The target was a lambda phage tail tube protein N-terminal domain-containing protein from Alphaproteobacteria: MATEAAIGHGTIFAVLTTPPSTFTDIAEVTSITPPSLARDAIDATHMNSPDQWREFIGGLKDGGEVSIELNYVPGSATSVLLIGEIAQAAERTYRITFTDTTTWVFDGIMTGFESEVPVDDKMTATATFKVTGEPVLTAA

The starting design was an 85-residue minibinder: SKIDEIKRLVEEQKEEAKFDKSKAEMGKTFHKYLWKVVAVLKEMGILKQVMEEFAVKQDENPTDDQYELLLDLLEIAREVYKRNQ

A model of the two together, with the target as the first chain:
Amino acid sequence: MATEAAIGHGTIFAVLTTPPSTFTDIAEVTSITPPSLARDAIDATHMNSPDQWREFIGGLKDGGEVSIELNYVPGSATSVLLIGEIAQAAERTYRITFTDTTTWVFDGIMTGFESEVPVDDKMTATATFKVTGEPVLTAA
Amino acid sequence: SKIDEIKRLVEEQKEEAKFDKSKAEMGKTFHKYLWKVVAVLKEMGILKQVMEEFAVKQDENPTDDQYELLLDLLEIAREVYKRNQ
Repeated sequence: MATEAAIGHGTIFAVLTTPPSTFTDIAEVTSITPPSLARDAIDATHMNSPDQWREFIGGLKDGGEVSIELNYVPGSATSVLLIGEIAQAAERTYRITFTDTTTWVFDGIMTGFESEVPVDDKMTATATFKVTGEPVLTAA
Repeated sequence: SKIDEIKRLVEEQKEEAKFDKSKAEMGKTFHKYLWKVVAVLKEMGILKQVMEEFAVKQDENPTDDQYELLLDLLEIAREVYKRNQ
């Protein structure tokens, strides 16, 4: 599939734009900081196993917080969507699709966005979410 | 009007970007005006609707041009504002 070849370059963060199942890609994810199991960030670019993520997801069911690091490109549709989400501070359904096509879908409120000052075409940002519903992990 | 304000901001971004000498400078200019446009959309009470329609439009007809991104926001804002009258 053409999508698999594109996804092989990274983990993709998306937001539900048309219920029940139409998601729009926002950014590539480089790191995820889980709330209950990790003392260190988990490298999203090298998915180890669905079991690691099932344990992480189990820790979120009671409204945990998660931080994700994103590759952020100034002057793109992604940047417009991120700025719009931050300004709204509203509950949304999000999806992370890992390189093995495993998906993690959760409801949450984006509570923070911190970015480095851009020095070239590439900038990183950290988006922080309060998870408000039961996350769903669907293995490949 | 608030729509006229968004139009002015979009045109100012285009004019200011002419003097940017790097992609980083262009990105900073774009972010400055994007925040101003988003602030007006929030003041109008239409930010959520505009962003949802923007996401759909970009999924269907993506663009890589900063001015066109802001024009898309303006056009969508005009449509949403008209519907809410």

The site centred on a largely nonpolar target helix, Ala77 to Gln88, and the preceding loop, Pro74 to Ser76. Binder helices 2 and 3 covered the target helix, while helix 4 reached the loop. All structures and binding outcomes reported here were computed, not measured.

## Round 1: positions 23 and 27

Swapping Lys23 to Ile and Gly27 to Asn gave a far weaker predicted binder than the starting design, which remained the reference. Lys23, on helix 2, had formed a salt bridge with target Asp121, which isoleucine cannot make. The variant could not be placed reliably.

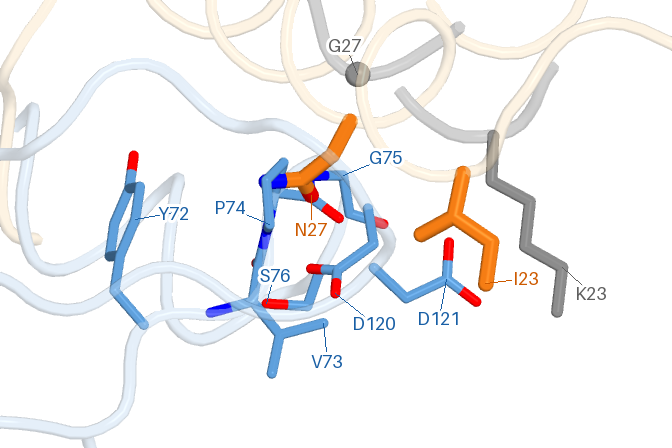
Lys23 to Ile and Gly27 to Asn overlaid near target Pro74 and Asp121, with old side chains gray, new ones orange and target residues blue. Each close-up shows one of several predicted models, with close polar atoms joined by dashes; the description keeps to bonds found in a majority of the models.

## Round 2: positions 27 and 52

Edited by Gly27 to Asn and Glu52 to Asp, the binder was predicted to bind more strongly. Where glycine had grazed target Pro74, Asn27 packed against it and hydrogen-bonded to the target's Asp120 backbone. On helix 3, Asp52 formed a salt bridge with target Arg92, whereas glutamate had lacked a steady partner. Either could have helped, and both entered the reference.

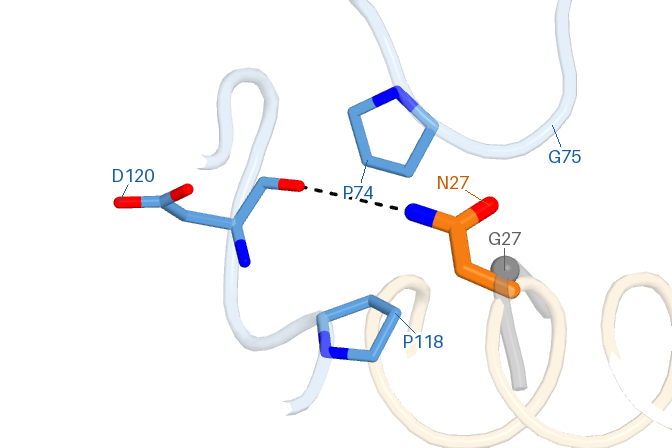
Gly27 to Asn beside target Pro74 and Asp120.

## Round 3: positions 34 and 42

With Leu34 to Tyr and Lys42 to Val, predicted affinity fell far below the reference. On helix 2, Leu34 had rested against target Val80 and Ile83, and Lys42 had hydrogen-bonded to the target's Ala87 backbone. No dependable pose emerged, but tyrosine may have crowded the patch, and valine's side chain cannot donate that bond.

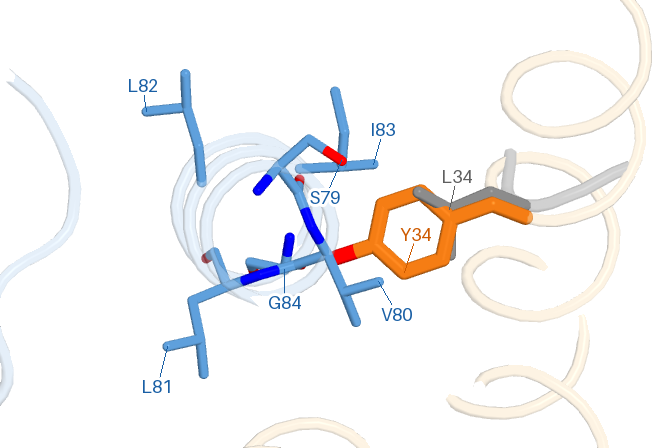
Leu34 to Tyr overlaid near target Val80 and Ile83.

## Round 4: positions 24 and 38

Changing Ala24 to Leu and Val38 to Met sharply lowered computed affinity. On helix 2, Ala24 had contacted target Val119, and Val38 had skimmed target Ile83 and Ala87. The larger side chains may not have fitted, although no reliable complex was available to show this.

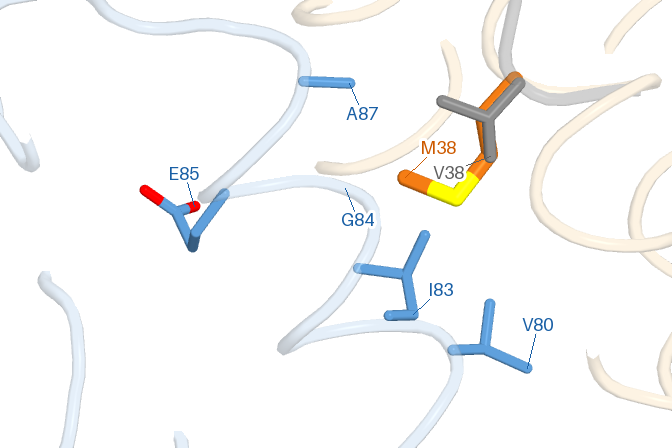
Val38 to Met overlaid near target Ile83 and Ala87.

## Round 5: positions 23 and 34

When Lys23 to Arg and Leu34 to His were modelled, the complex was greatly destabilized and its geometry became uncertain. Arginine kept the charge that had paired with target Asp121, so the likelier cause was a polar histidine facing nonpolar target Val80 and Ile83.

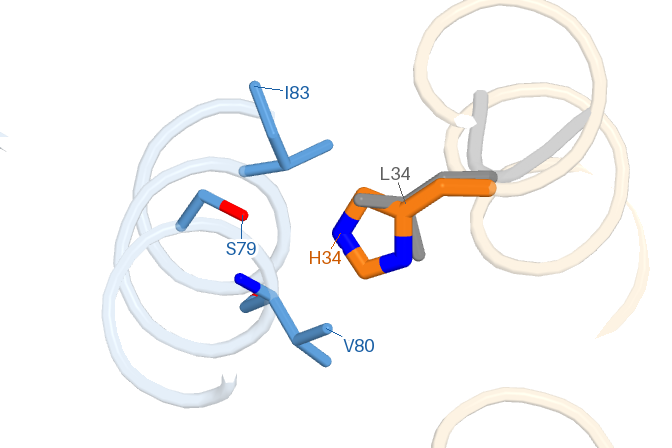
Leu34 to His overlaid near target Val80 and Ile83.

## Round 6: position 42

The effect of Lys42 to Leu was to weaken predicted binding severely, leaving no trustworthy pose. Leucine lacks the amine that had bonded to the backbone of target Ala87, suggesting that this polar contact near the target helix's end mattered.

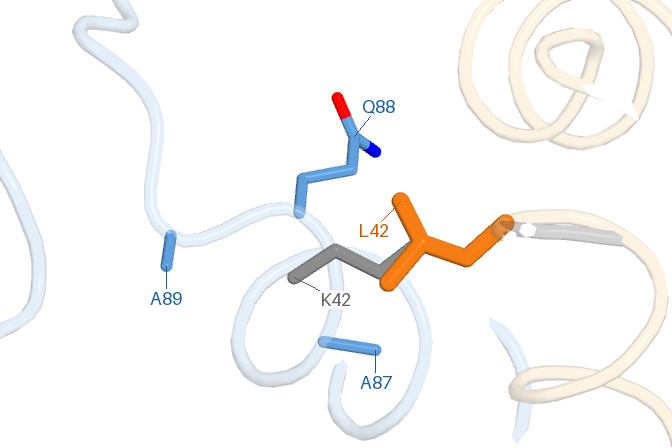
Lys42 to Leu overlaid near target Ala87 and Gln88.

## Round 7: position 34

Swapping Leu34 to Arg produced a much weaker predicted binder with no settled placement. A long, charged side chain was probably a poor substitute for leucine against target Val80 and Ile83, which offer nothing to offset a buried charge.

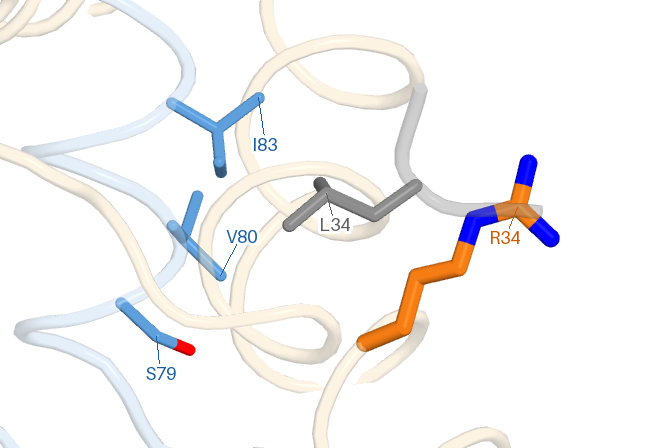
Leu34 to Arg overlaid near target Val80 and Ile83.

## Round 8: position 69

Edited by Leu69 to Ile, the binder was expected to bind about as strongly as the reference. On helix 4, leucine had touched target Ser76, Ala77 and Val80, while isoleucine kept only Ala77. The lost packing appeared dispensable, but the reference stayed unchanged.

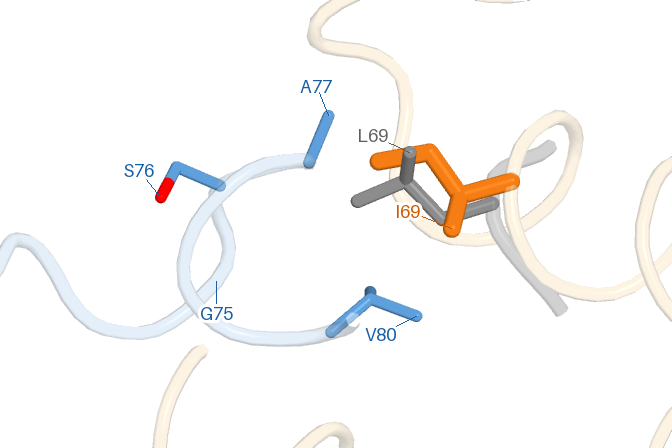
Leu69 to Ile beside target Ser76, Ala77 and Val80.

## Round 9: positions 35 and 66

With Trp35 to Val and Gln66 to Asn, predicted affinity diminished. Trp35 on helix 2 had covered target Ile83 and Ile86, and Gln66 on helix 4 had met target Gly75. The shorter replacements only brushed Ile83 and Gly75, respectively, so lost reach plausibly explained the decline.

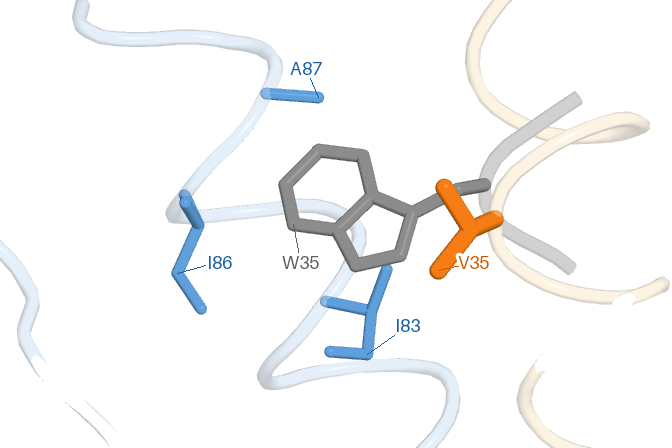
Trp35 to Val beside target Ile83 and Ile86.

## Round 10: positions 27 and 31

Changing Asn27 to Val and His31 to Leu lowered computed affinity steeply, and no credible pose remained. Valine could not reproduce asparagine's hydrogen bond to target Asp120. His31 had only grazed target Ile83, but its replacement could also have contributed.

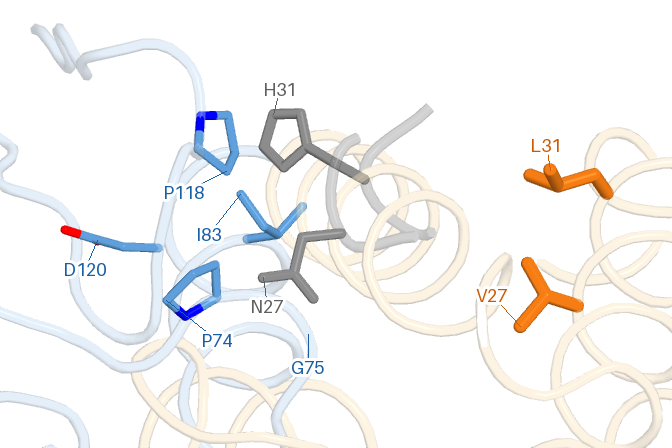
Asn27 to Val and His31 to Leu overlaid near target Pro74, Ile83 and Asp120.

## Round 11: positions 27 and 30

When Asn27 to Gly and Phe30 to Arg were modelled, the complex was strongly destabilized and poorly defined. Glycine removed the side chain contacting target Pro74 and Asp120, while arginine put charge where a helix 2 ring had covered target Gly75 and Val80. Either could have been costly.

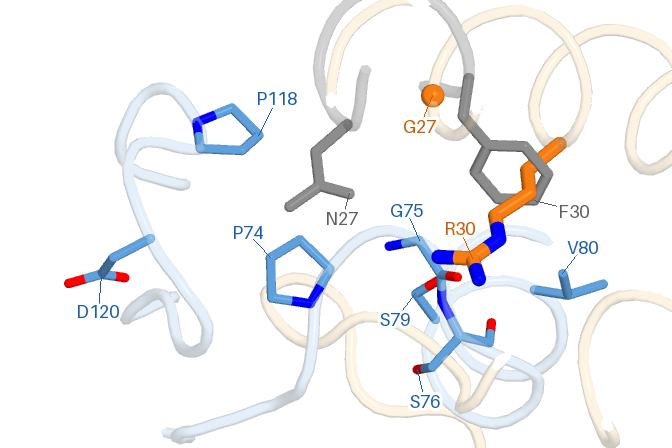
Phe30 to Arg and Asn27 to Gly overlaid near target Gly75, Val80 and Asp120.

## Round 12: position 30

The effect of Phe30 to Tyr was to weaken predicted binding. Tyrosine stayed against target Gly75 and hydrogen-bonded to target Ser79, but lost target Val80. Binder Ala24 and Met51 also lost some packing. The new bond apparently did not repay these nonpolar losses.

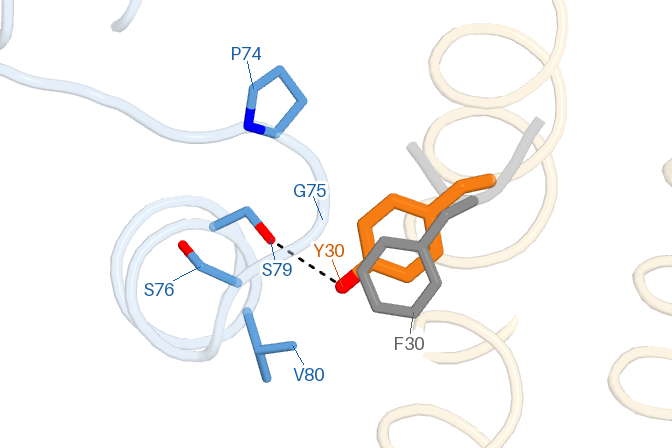
Phe30 to Tyr beside target Gly75, Ser79 and Val80.

## Round 13: positions 35 and 54

Swapping Trp35 to Asp and Phe54 to Tyr left a far weaker predicted binder that could not be positioned reliably. Aspartate brought charge toward target Ile83 and Ile86, and tyrosine added a hydroxyl where Phe54, on helix 3, had met target Ala77, Val80 and Leu81. Added polarity probably suited these surfaces poorly.

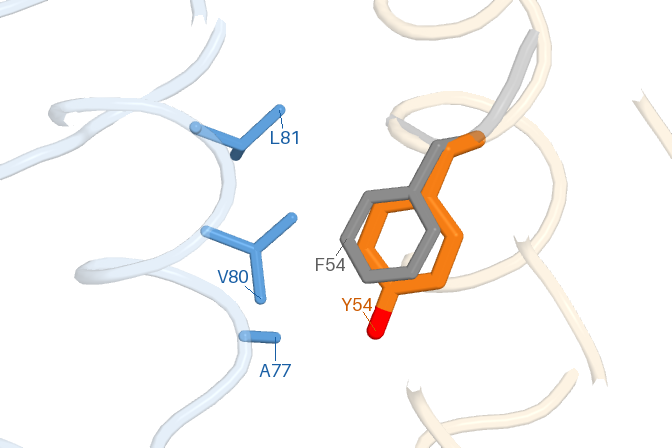
Phe54 to Tyr overlaid near target Ala77, Val80 and Leu81.

## Round 14: positions 30 and 54

Edited by Phe30 to Leu and Phe54 to Asp, the binder was predicted to bind far less strongly, with no dependable pose. Both rings had contacted target Val80, so their removal probably disrupted the nonpolar centre of the interface. Their separate effects were unresolved.

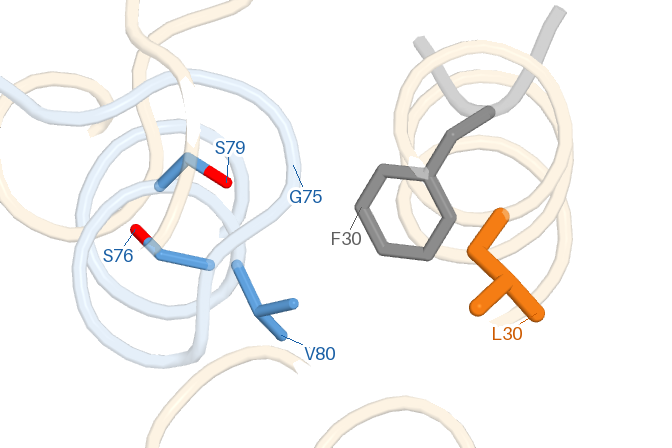
Phe30 to Leu overlaid near target Gly75 and Val80.

## Round 15: positions 34 and 69

With Leu34 to Val and Leu69 to Ile, predicted affinity improved, and both entered the reference. Val34 retained target Val80 and Ile83, Ile69 again kept only target Ala77, and binder Gln66 exchanged packing on target Gly75 for a hydrogen bond to its backbone. Because Ile69 alone had been neutral, the compact valine probably supplied the gain, perhaps jointly with it.

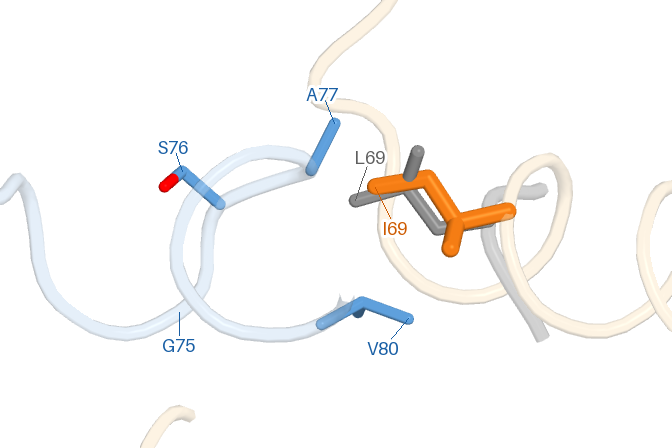
Leu69 to Ile beside target Gly75, Ala77 and Val80.

## Round 16: positions 38 and 51

Changing Val38 to Phe and Met51 to Trp lowered computed affinity. Phe38 turned a glancing contact into packing with target Val80, Ile83 and Gly84. On helix 3, Trp51 lost methionine's contact with target Val80 but reached target Val15, Thr17 and Ile26 and hydrogen-bonded to the target's Leu81 backbone. Binder Phe54 lost target Ala77. The broader contacts did not explain the decline, though bulk may have disturbed the fit.

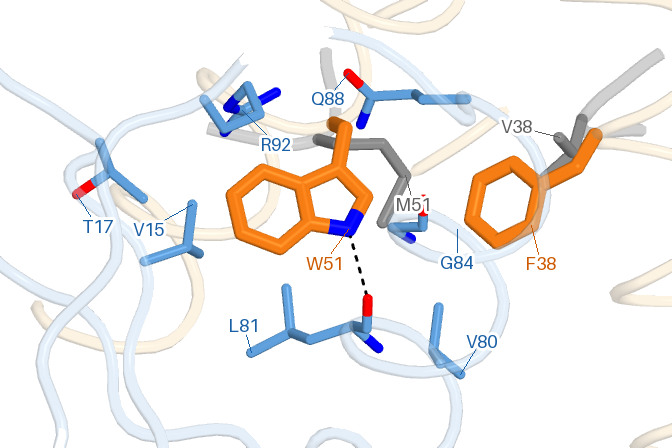
Met51 to Trp and Val38 to Phe beside target Thr17, Val80, Leu81 and Gly84.

## Round 17: positions 38 and 52

When Val38 to Glu and Asp52 to Gly were modelled, the complex was heavily destabilized, without a reliable arrangement. Likely causes were charge near target Ile83, loss of the salt bridge to target Arg92, or glycine loosening helix 3.

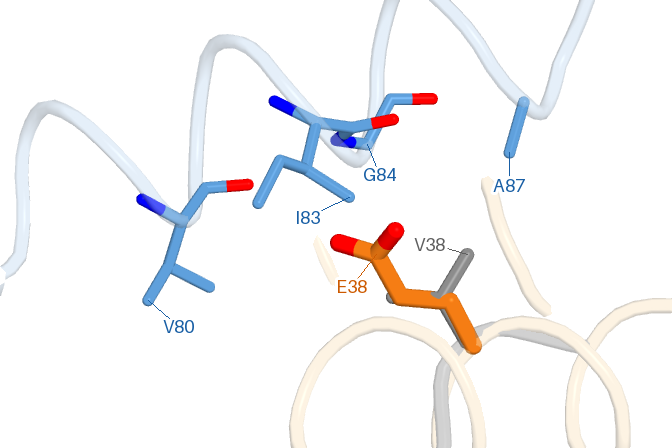
Val38 to Glu overlaid near target Ile83 and Ala87.

## Round 18: position 59

The effect of Asp59 to Ala was to strengthen predicted binding, and it entered the reference. On helix 3, aspartate had made no steady contact and alanine only skimmed target Thr24, while binder Lys48 lost its packing against target Gln88. These contacts did not explain the gain.

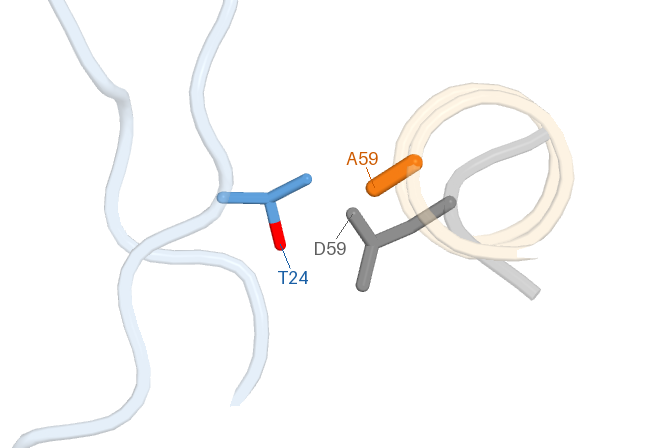
Asp59 to Ala beside target Thr24.

## Final design and target preferences

The best design carried Asn27, Val34, Asp52, Ala59 and Ile69, and ranked far above the start in predicted binding: SKIDEIKRLVEEQKEEAKFDKSKAEMNKTFHKYVWKVVAVLKEMGILKQVMDEFAVKQAENPTDDQYEILLDLLEIAREVYKRNQ

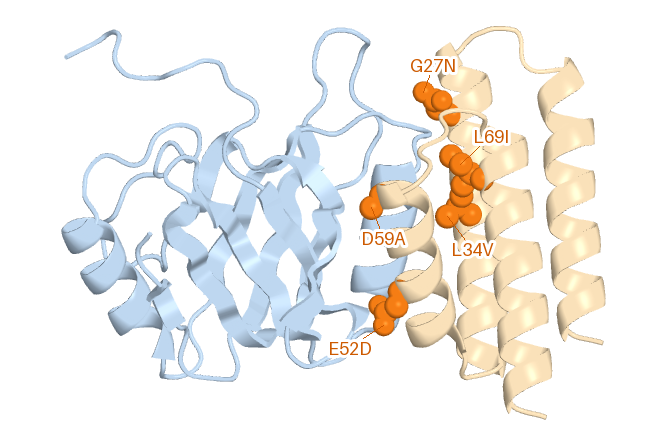
The final complex, with the target pale blue, the binder pale orange and side chains differing from the start as orange spheres.

The predictions favored nonpolar coverage of target Val80, Leu81 and Ile83, supplied by aromatic binder residues at 30, 35 and 54, a compact aliphatic residue at 34 and methionine at 51. Around this core they favored binder Asn27 against target Pro74, hydrogen bonds from binder Lys42 and Gln66 to the target backbone, and binder Asp52 paired with target Arg92. Binder position 69 accepted leucine or isoleucine, and alanine was preferred to aspartate at 59.

The predictions disfavored charge at binder position 34, a ring hydroxyl at 30 and loss of the amine at 42. Paired substitutions also argued, less directly, against polarity at 35 and 54, charge at 38, and extra bulk at 34, 38 and 51.